# A minibinder against a plant NAD(P)-binding domain protein

The target is an NAD(P)-binding domain-containing protein from land plants (Embryophyta). Its site combines a helical surface rich in aromatic residues and methionines with neighboring loops.

Target sequence: MLIRPTSPSSMATATRVPLVPSSSSLLPLRQCHEHFLVNCFVTTTTLPEASTLSYLSSFPQNLRIAKKGFRRLSVVNKSAMVDLNPSTVLVTGAAGRTVPLFADWIMLMKAMFGYGFVPLFADWIMLMKAMFGYGFGQIVYRKLKERADQYGARGLVRTVESKEKIGGADDVFVGDIRDADSLVPAIQGIDALIILTSAVPKMKPGFDPSKGGRPEFYFENGAFPEQVDWIGQKNQIDAAKSAGVKQVVLVGSMGGTQPDNPLNNLGNGNILVWKRKAEQYLADSGLPYTIIRAGGLQDKEGGVRELLVGKDDELLQTETRTIARADVAEVCIQALQFEEAKFKALDLASKPEGTGTPTKDFKALFSKITTRF

The starting binder has 65 residues, forming two helices behind a short N-terminal loop.

Starting sequence: MGFISLEELEREARIIAKFDQIMKEALGEVEAIEKDPKLSEKEKHKAKEKVGAKRIRKSREAINE

A model of the two together, with the target as the first chain:
């Protein structure tokens, strides 16, 4: 028996059992399910033609048709405007999480249950998407791609595997923020940098959810917050300065004014201390910057909640301490458009859905910011 | 995970740990089915389909906790 104990972090190694049953007579079923799986894994740049048309329709302007009245053409052109020299925006941390996990679990399911259980894999894919969603960086990258008339998106991921898992486009670069030289190819020629990189805690093995208690976490050697959230962010800021980048958006976390905040005990990493050090370095850099200190991130729909701006961790004393990843992503991109966001630091959270009025005026939102740090 | 909420991190870890337990249980059930000399190949296939359906149900329950 070649059964292997698996943990979430080691599921890929459990696939050493080689055989999925090969059968050419299953081609119609396999082709149908493989087509579905490819669409689930491909995030933006290799979308089907229908998705391409949907992208164009989100710019409600057919540039070749408007011949009447230049002011009307101008309004339609603004809605669907094609900027021949769009601003180039690099997003670091673009892979985020989750899509690579689907591939590993699909391979394990095939090995355990054979090819005849392929319909059940679609249900697993739907559950995984519902639970994990897209990573934060993938959301920002996709939102930029949806605005191609304004922005040329670039992504930075750590590995070739992560690049392939998010579509493998030529605008996705491989580099490690802890290695300053690895950033150079990605950062040359960009106009703006959005920093979403963070140390990633891992769950200690052996947690049993049926026994109660809380999972424990650790950081891998060389991947502590000091290396990633401080040195890695510093390297990005230095590279941005050397490349003449016009604006840096740094996403941090609320809690940095609280030395005893429980997040600092996570993996004994003092993560908020190192995040705040990088924020100070950015604020002192001379670069135009926007520091966004997000509340607890959630995998919820964006655009349906009122957003709250605060300072000095004051929102942590309220009931409004969380925010959807998609809402933070939108604020990151909107910060690129408004002078009111430059040389500013804000705490960011949201009201529960159904309370208040969903935020749509981001100039007004940024105008509420009272602090540079 | 680009950004940390401790509550979300713990929730995700619990769900992952539950999925690992559900997977281990299903693996044991499939092994027992494969080794059962009383089952025909058609009966083994049907029994494994039930294991798969149970896994999906348990996984949905784990997400909703």
């Amino acid at each position: 028996m070649l059964i292997r104990p698996t943990s979430p972090s080691s599921m890929a190694t459990a696939t050493r059992v080689p055989l999925v049953p090969s059968s050419s007579s299953l081609l119609p079923l396999r082709q149908c399910h493989e087509h579905f799986l490819v669409n689930c894994f491909v995030t933006t740049t290799t979308l089907p033609e229908a998705s391409t048309l949907s992208y164009l329709s989100s710019f409600p302007q057919n540039l070749r048709i408007a011949k009447k009245g230049f002011r009307r053409l101008s309004v339609v052109n603004k809605s669907a405007m094609v900027d021949l020299n769009p601003s180039t925006v690099l997003v670091t941390g673009a892979a985020g999480r989750t899509v690579p996990l689907f591939a590993d679990w699909i391979m394990l399911m095939k090995a355990m249950f054979g090819y005849g259980f392929v319909p059940l894999f679609a249900d697993w894919i739907m559950l995984m998407k519902a639970m994990f969603g897209y990573g934060f960086g993938q959301i920002v990258y996709r939102k930029l791609k949806e605005r191609a008339d304004q922005y040329g998106a670039r992504g930075l991921v750590r590995t070739v595997e992560s690049k392939e898992k998010i579509g493998g486009a030529d605008d996705v670069f491989v580099g490690d923020i802890r290695d300053a030289d690895s950033l150079v190819p990605a950062i040359q020629g960009i106009d703006a940098l959005i920093i979403l990189t963070s140390a990633v805690p891992k769950m200690k093995p052996g947690f049993d959810p049926s026994k109660g208690g809380r999972p424990e976490f650790y950081f891998e050697n060389g991947a502590f917050p000091e290396q990633v959230d401080w040195i890695g962010q510093k390297n990005q800021i230095d590279a941005a300065k050397s490349a003449g980048v016009k604006q840096v958006v740094l996403v941090g976390s609320m809690g940095g004014t609280q030395p005893d905040n429980p997040l600092n005990n996570l993996g004994n990493g003092n993560i908020l201390v190192w995040k705040r050090k990088a924020e100070q370095y950015l604020a002192d850099s001379g670069l135009p910057y926007t520091i966004i200190r997000a509340g607890g991130l959630q995998d919820k729909e964006g655009g349906v909640r009122e957003l709250l701006v605060g300072k000095d961790d004051e929102l942590l004393q309220t009931e409004t301490r969380t925010i959807a990843r998609a809402d933070v992503a939108e604020v990151c991109i909107q910060a690129l458009q408004f002078e009111e966001a430059k040389f500013k630091a804000l705490d960011l959270a949201s009201k529960p859905e159904g309370t208040g009025t969903p935020t749509k005026d981001f100039k007004a939102l940024f105008s509420k910011i009272t602090t540079r740090f | 995970m680009g950004f940390i909420s401790l509550e979300e991190l713990e929730r995700e870890a619990r769900i992952i740990a539950k999925f690992d337990q559900i997977m281990k249980e299903a693996l044991g059930e499939v092994e027992a089915i494969e080794k059962d000399p009383k089952l025909s190949e058609k009966e083994k296939h049907k029994a494994k389909e039930k294991v798969g359906a149970k896994r999906i149900r348990k996984s949905r329950e784990a997400i909703n906790e």

Nothing here is measured in a lab: every structure and outcome is computed. Each design edits the incumbent, the best binder so far, and its edits carry forward only if it takes that place.

## Helix 1 and its flanks

The first design combines M1F, E12F, D20T and R55K. Binder Met1 grazes target Arg97, Glu12 forms a salt bridge with that arginine, Asp20 has no steady partner, and Arg55 lies against target Met109 and Trp124. Binding after these edits is predicted to be about the same. The pose shifts, with Phe1 reaching target Pro201 and Leu263, and Phe12 meeting Met131. New nonpolar contacts may offset the lost salt bridge.

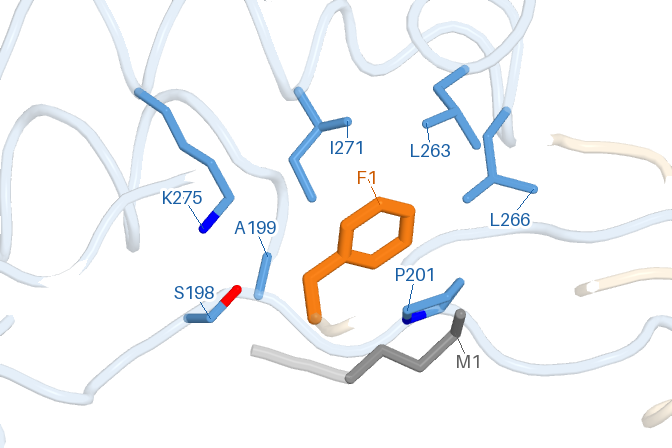
M1F near target Pro201, Leu263 and Leu266, with the old side chain gray, the new one orange and target residues blue. In every panel, a dashed line is a polar contact in that particular model; only those that persist from model to model count as bonds in the text.

Next come E10Q, A13T, K48Y and G52E. Binder Glu10 pairs with target Arg214, and Ala13 nestles against Met203, Pro215 and Phe217. In helix 2, Lys48 and Gly52 skim target Phe117 and Leu120, respectively. On evaluation, this binder is predicted to bind far more weakly than the incumbent. No reliable pose emerges, though losing a charge pair and crowding the alanine's niche are plausible causes.

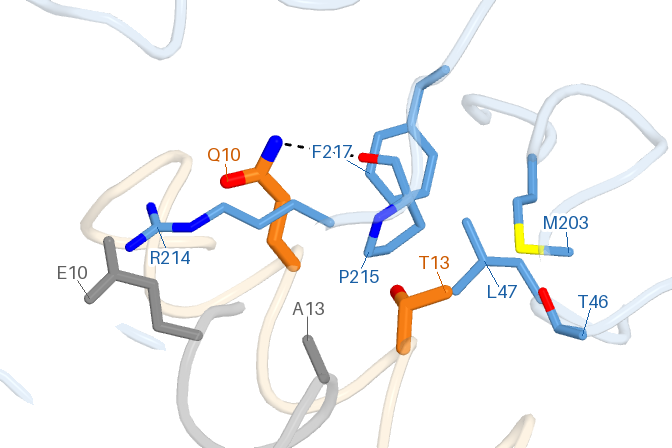
A13T and E10Q beside target Met203, Arg214, Pro215 and Phe217.

F3D, D20E, L27Y and E31L follow. Binder Phe3 and Asp20 lack steady partners, Leu27 touches target Ile3 and Met112, and Glu31 also meets Ile3. This set weakens predicted affinity. The placement is uncertain, so contacts cannot explain the loss.

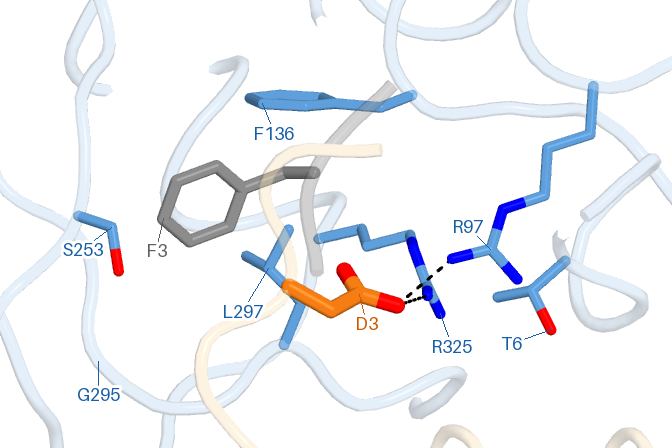
F3D near target Arg97, Leu297 and Arg325.

Another design makes S5K, L27M, E31Y and E49D. Binder Ser5 rests on target Gly296, Leu27 and Glu31 share target Ile3, and Glu49 leans on Phe117. Set against the incumbent, the variant is modelled as a weaker binder. Without a trustworthy pose, the cause stays open.

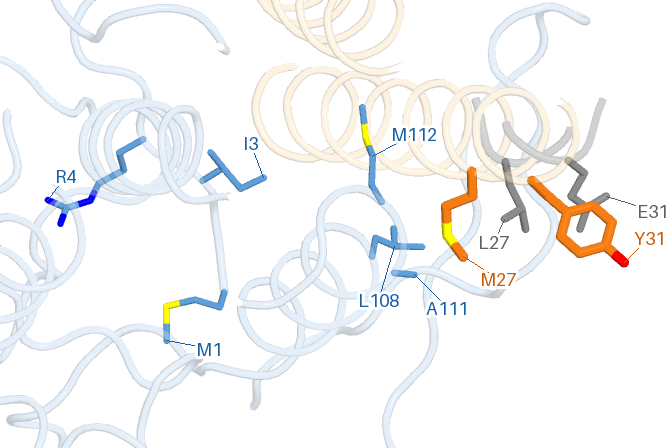
L27M and E31Y near target Ile3 and Met112.

F3A, E8Y, E10D and D20Y arrive together. Binder Phe3 and Asp20 make no lasting contact, Glu8 brushes target Leu297, and Glu10 bridges to Arg214. Binding after these edits is predicted to be far weaker, and the pose is unresolved. Aspartate keeps the charge but may be too short for the salt bridge.

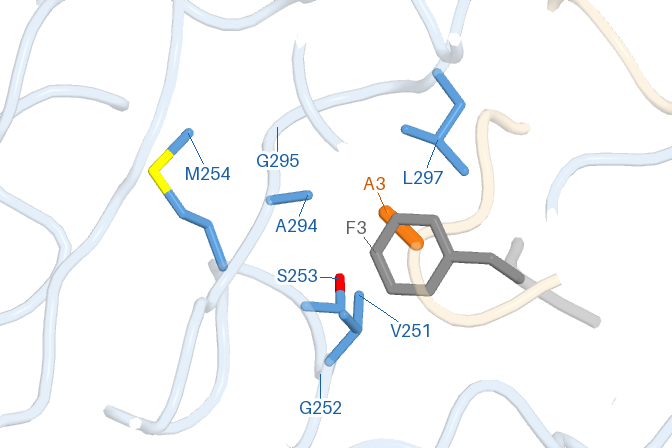
F3A near target Ser253, Gly295 and Leu297.

The next edits are A13V, R14N, I16M and R60Y. Binder Ala13 occupies its niche, Arg14 touches target Phe207 and hydrogen-bonds to the Gly213 backbone, Ile16 meets Phe132, and Arg60 meets Leu127. Evaluation predicts much weaker binding than the incumbent's, with no dependable pose. Like threonine, valine branches near the backbone and may crowd the niche, although neither is tested alone.

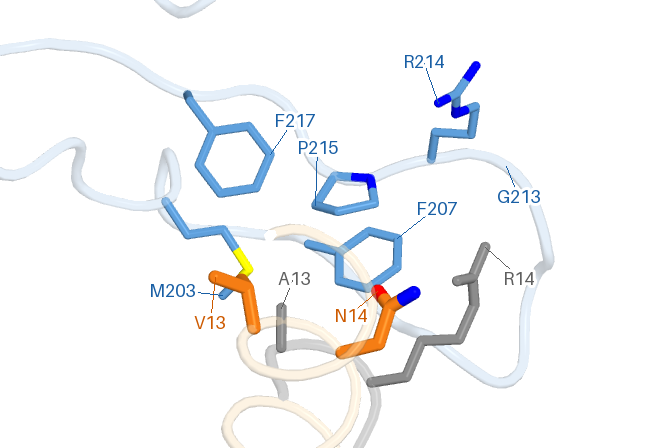
A13V and R14N beside target Met203, Phe207, Gly213 and Phe217.

## Nonpolar contacts along both helices

K18L, L27A, A53K and R55M span both helices. Binder Lys18 touches target Pro209, Leu27 touches Ile3 and Met112, Ala53 grazes Leu120, and Arg55 lies across Met109 and Trp124. Together they greatly improve predicted affinity, and this design becomes the incumbent.

Leu18 keeps Pro209, Ala27 keeps Met112, Lys53 stays peripheral, and Met55 meets Met109 and Phe113. Binder Ile16 and Asp20 gain target Trp105 and Leu101, respectively. Removing charges from nonpolar contacts at 18 and 55 plausibly helps, but no edit can claim sole credit.

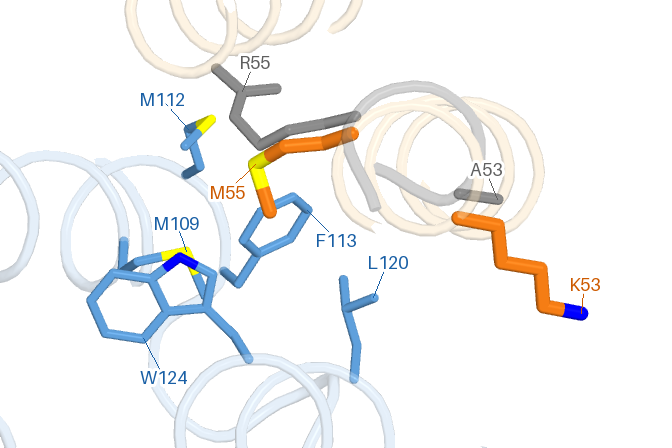
R55M and A53K near target Met109, Phe113, Leu120 and Trp124.

L9Q changes a helix 1 leucine that contacts target Pro201, Phe217 and Leu266. The variant is predicted to be roughly equivalent to the incumbent, which stays. Gln9 retains only Phe217, suggesting that the other contacts contribute little.

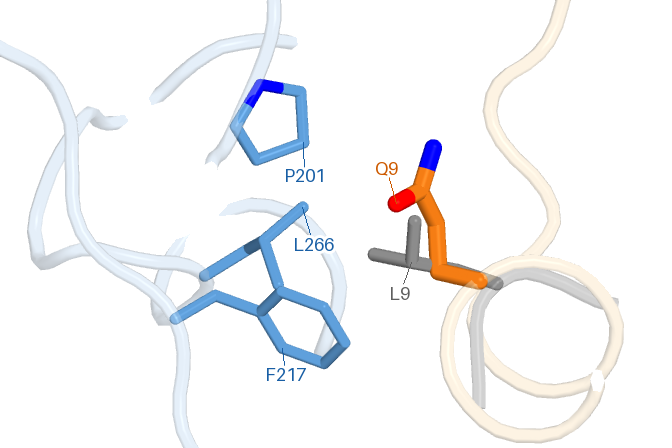
L9Q beside target Pro201, Phe217 and Leu266.

G52F puts a ring where the binder's helix 2 only skims target Phe113 and Leu120. Binding after G52F is predicted to be weaker. Phe52 reaches target Met109, Phe113, Phe117, Leu120 and Phe121. However, binder Asp20 loses Leu101 and Trp105, and Lys48 loses its hydrogen bond to the target Met112 backbone. The ring may act as a wedge, gaining local contact at the expense of fit elsewhere.

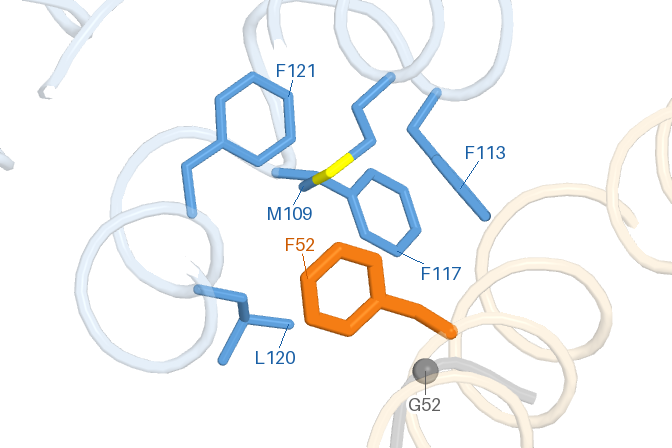
G52F among target Met109, Phe113, Phe117, Leu120 and Phe121.

## The N-terminal loop and the middle of helix 1

I4Q, L9Q, A17V and E65Q come next. Binder Ile4 touches target Ser253 and Leu297, Leu9 has the partners described above, Ala17 meets Phe207 and Pro209, and Glu65 is free. This binder is computed to bind more strongly than the incumbent and replaces it. Val17 contacts target Met203 and Pro209, Gln9 keeps Phe217, Gln4 makes only glancing contacts, and Gln65 remains free. Since L9Q alone changes little, the gain probably involves the others, perhaps valine filling more nonpolar space.

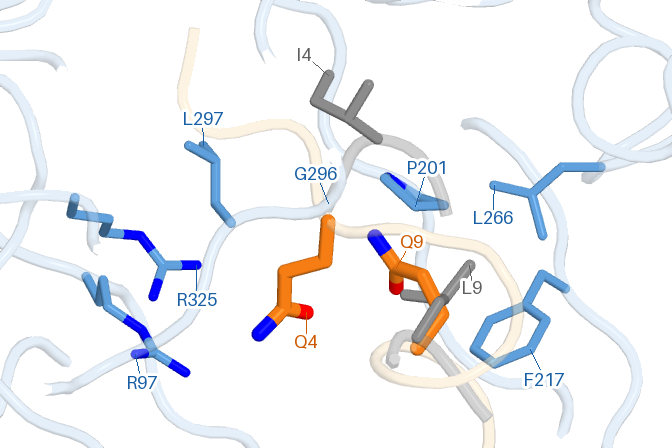
I4Q and L9Q near target Arg97, Phe217 and Leu297.

L6F, V17A, L18Y and F19W all fall in helix 1. Binder Leu6 brushes target Pro262 and Leu266, Val17 and Leu18 share Pro209, and Phe19 sits among Trp105, Met128, Met131 and Phe132. The combination sharply weakens predicted affinity. Phe6 makes fuller contact, Tyr18 keeps Pro209, Trp19 adds Leu127, and Ala17 trades Met203 for Phe207. Contacts alone do not explain the drop, though larger rings may strain the fit.

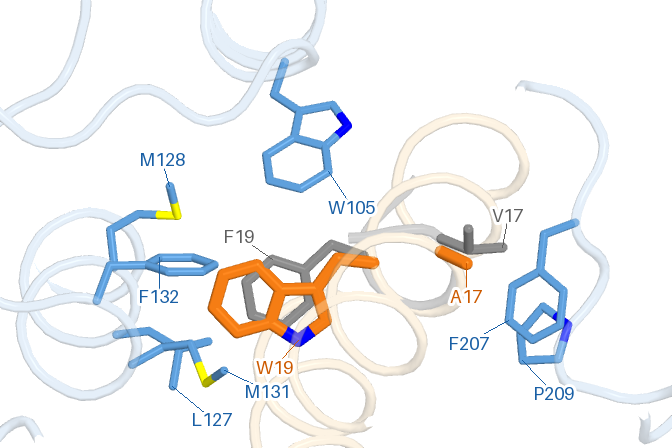
F19W and V17A near target Trp105, Met128, Phe132 and Pro209.

The following design carries R14L, I15L, D20S and K48Y. Binder Arg14 touches target Pro209 and Ile15 touches Met131, while Asp20 hydrogen-bonds to Trp105 and Lys48 to the Met112 backbone. Against the incumbent, this variant is a far weaker binder in prediction. Its pose is uncertain, so disruption of those hydrogen bonds is only a possible explanation.

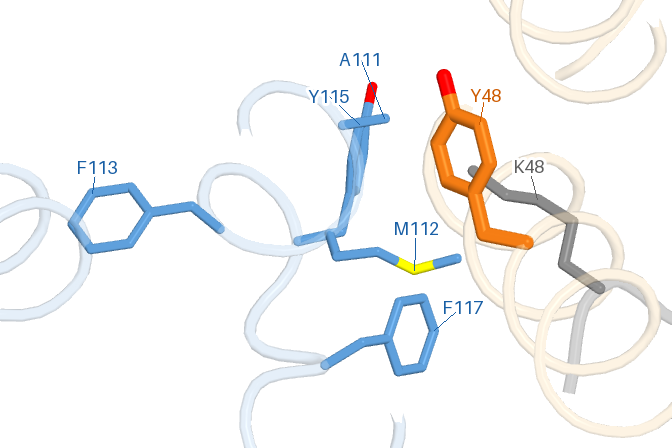
K48Y near target Met112, Phe113 and Phe117.

Next are S5P, F19I, D20E and Q21H. Binder Ser5 and Gln21 lightly touch target Gly296 and Pro209, respectively, Phe19 fills its nonpolar cluster, and Asp20 contacts Leu101 and Trp105. Binding after these edits is expected to be far weaker. Pro5 rests on Gly296 and His21 finds no steady partner. Ile19 loses Met131 and Phe132, while Glu20 loses Leu101 and the Trp105 hydrogen bond, probably loosening the center of the interface.

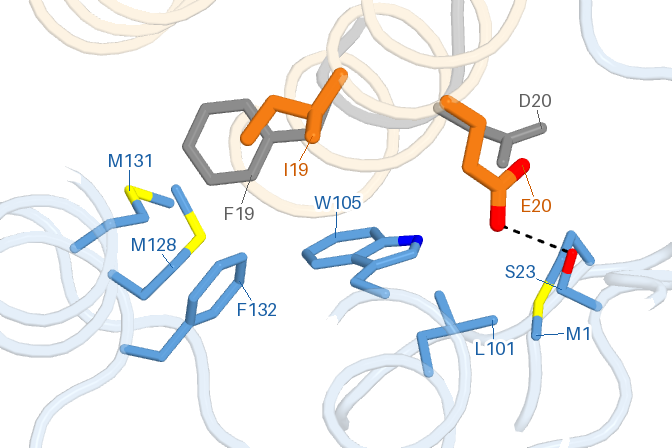
F19I and D20E near target Leu101, Trp105, Met131 and Phe132.

## Helix 2 and the helix 1 face

S59Q lengthens a helix 2 residue that just grazes target Leu127. On evaluation, this binder is predicted to bind more strongly, and it becomes the incumbent. Gln59 hydrogen-bonds to target Trp124. Its amide apparently reaches a partner too distant for serine, and here the gain belongs to a single edit.

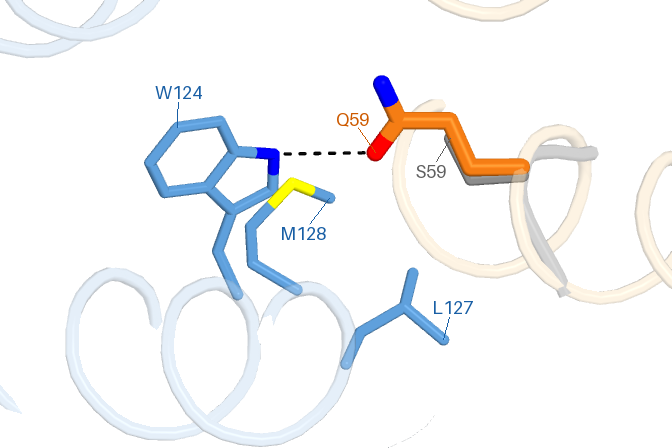
S59Q beside target Trp124, Leu127 and Met128.

M1A, A13Q, L18I and K24R follow. Binder Met1 lies against target Gly93 and Leu196 through Ser198, Ala13 sits in its niche, Leu18 meets Pro209, and Lys24 skims Leu108. These edits greatly weaken predicted affinity. Ala1 touches only Phe136 and Leu196, Gln13 loses Pro215, Ile18 keeps Pro209, and Arg24 has no steady contact. Crowding at 13 would fit the threonine and valine designs too.

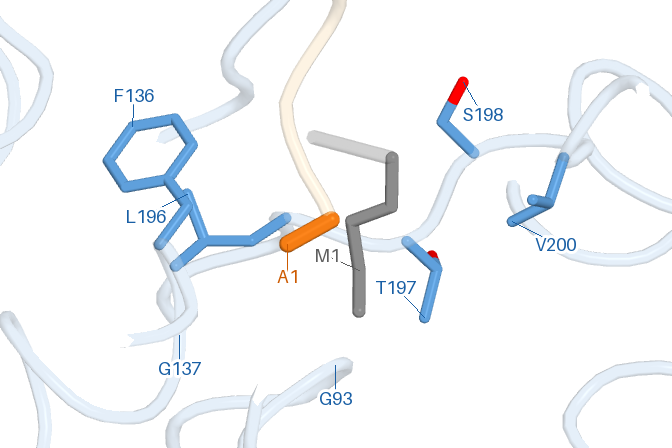
M1A near target Gly93, Phe136, Leu196 and Ser198.

M23V, G52I, I56M and Q59W surround target Trp124. Binder Met23 spans Trp105, Leu108, Met109 and Trp124, Gly52 skims Phe113 and Leu120, Ile56 meets Leu120, Asp123 and Trp124, and Gln59 holds its hydrogen bond. Relative to the incumbent, the variant is modelled as a much weaker binder. The pose shifts, Val23 loses Met109 and Trp124, and Trp59 trades the hydrogen bond for contact with Met109. Ile52 and Met56 both reach Phe121, and bulk at 52 may again act as a wedge.

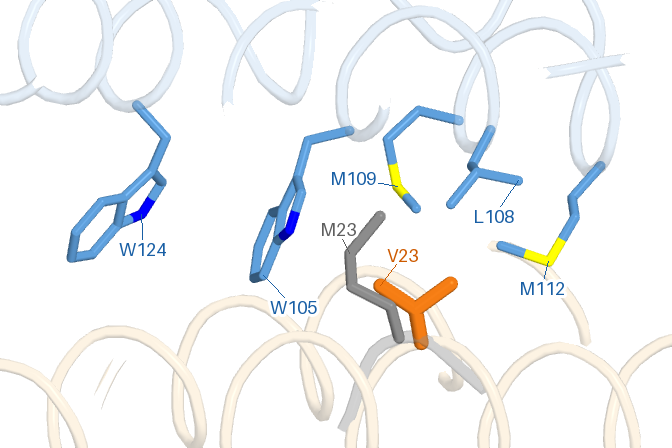
M23V near target Trp105, Leu108, Met109 and Trp124.

Another design combines M1R, E8T, L18R and F19Y. Binder Met1 lies along target Leu196 through Ser198, Glu8 grazes Leu297, Leu18 meets Pro209, and Phe19 occupies its cluster. Binding after these edits is predicted to be weaker. Thr8 still grazes Leu297, but Arg1 leaves its patch, Arg18 loses Pro209, and Tyr19 loses Met131 and Phe132. Added polarity probably suits these surfaces poorly.

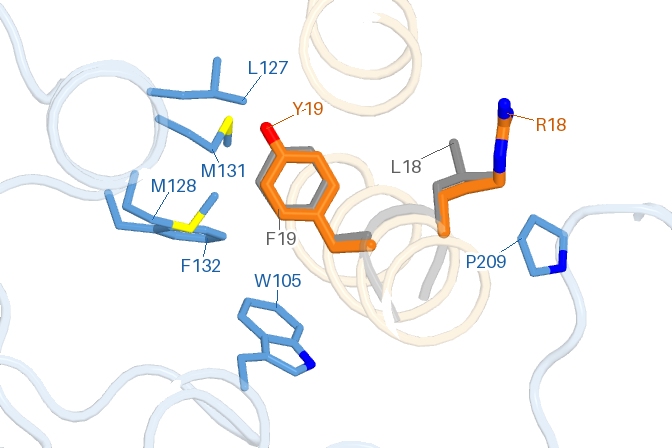
F19Y and L18R near target Trp105, Met131, Phe132 and Pro209.

## The interface as a whole

The best design carries I4Q, L9Q, A17V, K18L, L27A, A53K, R55M, S59Q and E65Q. Its interface is confidently modelled, and its predicted binding is far stronger than the starting binder's.

Final sequence: MGFQSLEEQEREARIIVLFDQIMKEAAGEVEAIEKDPKLSEKEKHKAKEKVGKKMIRKQREAINQ

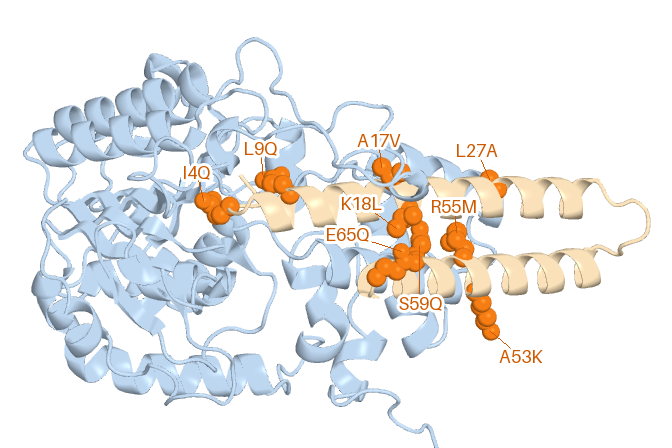
The final complex, with the target pale blue, the binder pale orange and side chains that differ from the start as orange spheres.

On helix 1, the predictions favor a fitted nonpolar face: binder Ile16, Phe19 and Met23 around target Trp105, Val17 and Leu18 against Pro209, and a small Ala13 beside Met203, Pro215 and Phe217. On helix 2, they favor Met55 and Ile56 around target Trp124, with glycine leaving room at 52. The favored polar links join binder Glu10 to target Arg214, Asp20 to Trp105, Lys48 to the Met112 backbone, and Gln59 to Trp124. Position 9 accepts leucine or glutamine.

The predictions argue against enlarging 13 or 52, replacing Phe19, putting charge at 18 or 55, and disturbing those polar links. Single edits support only the conclusions at 9, 52 and 59, while the rest are inferred from edits made in groups.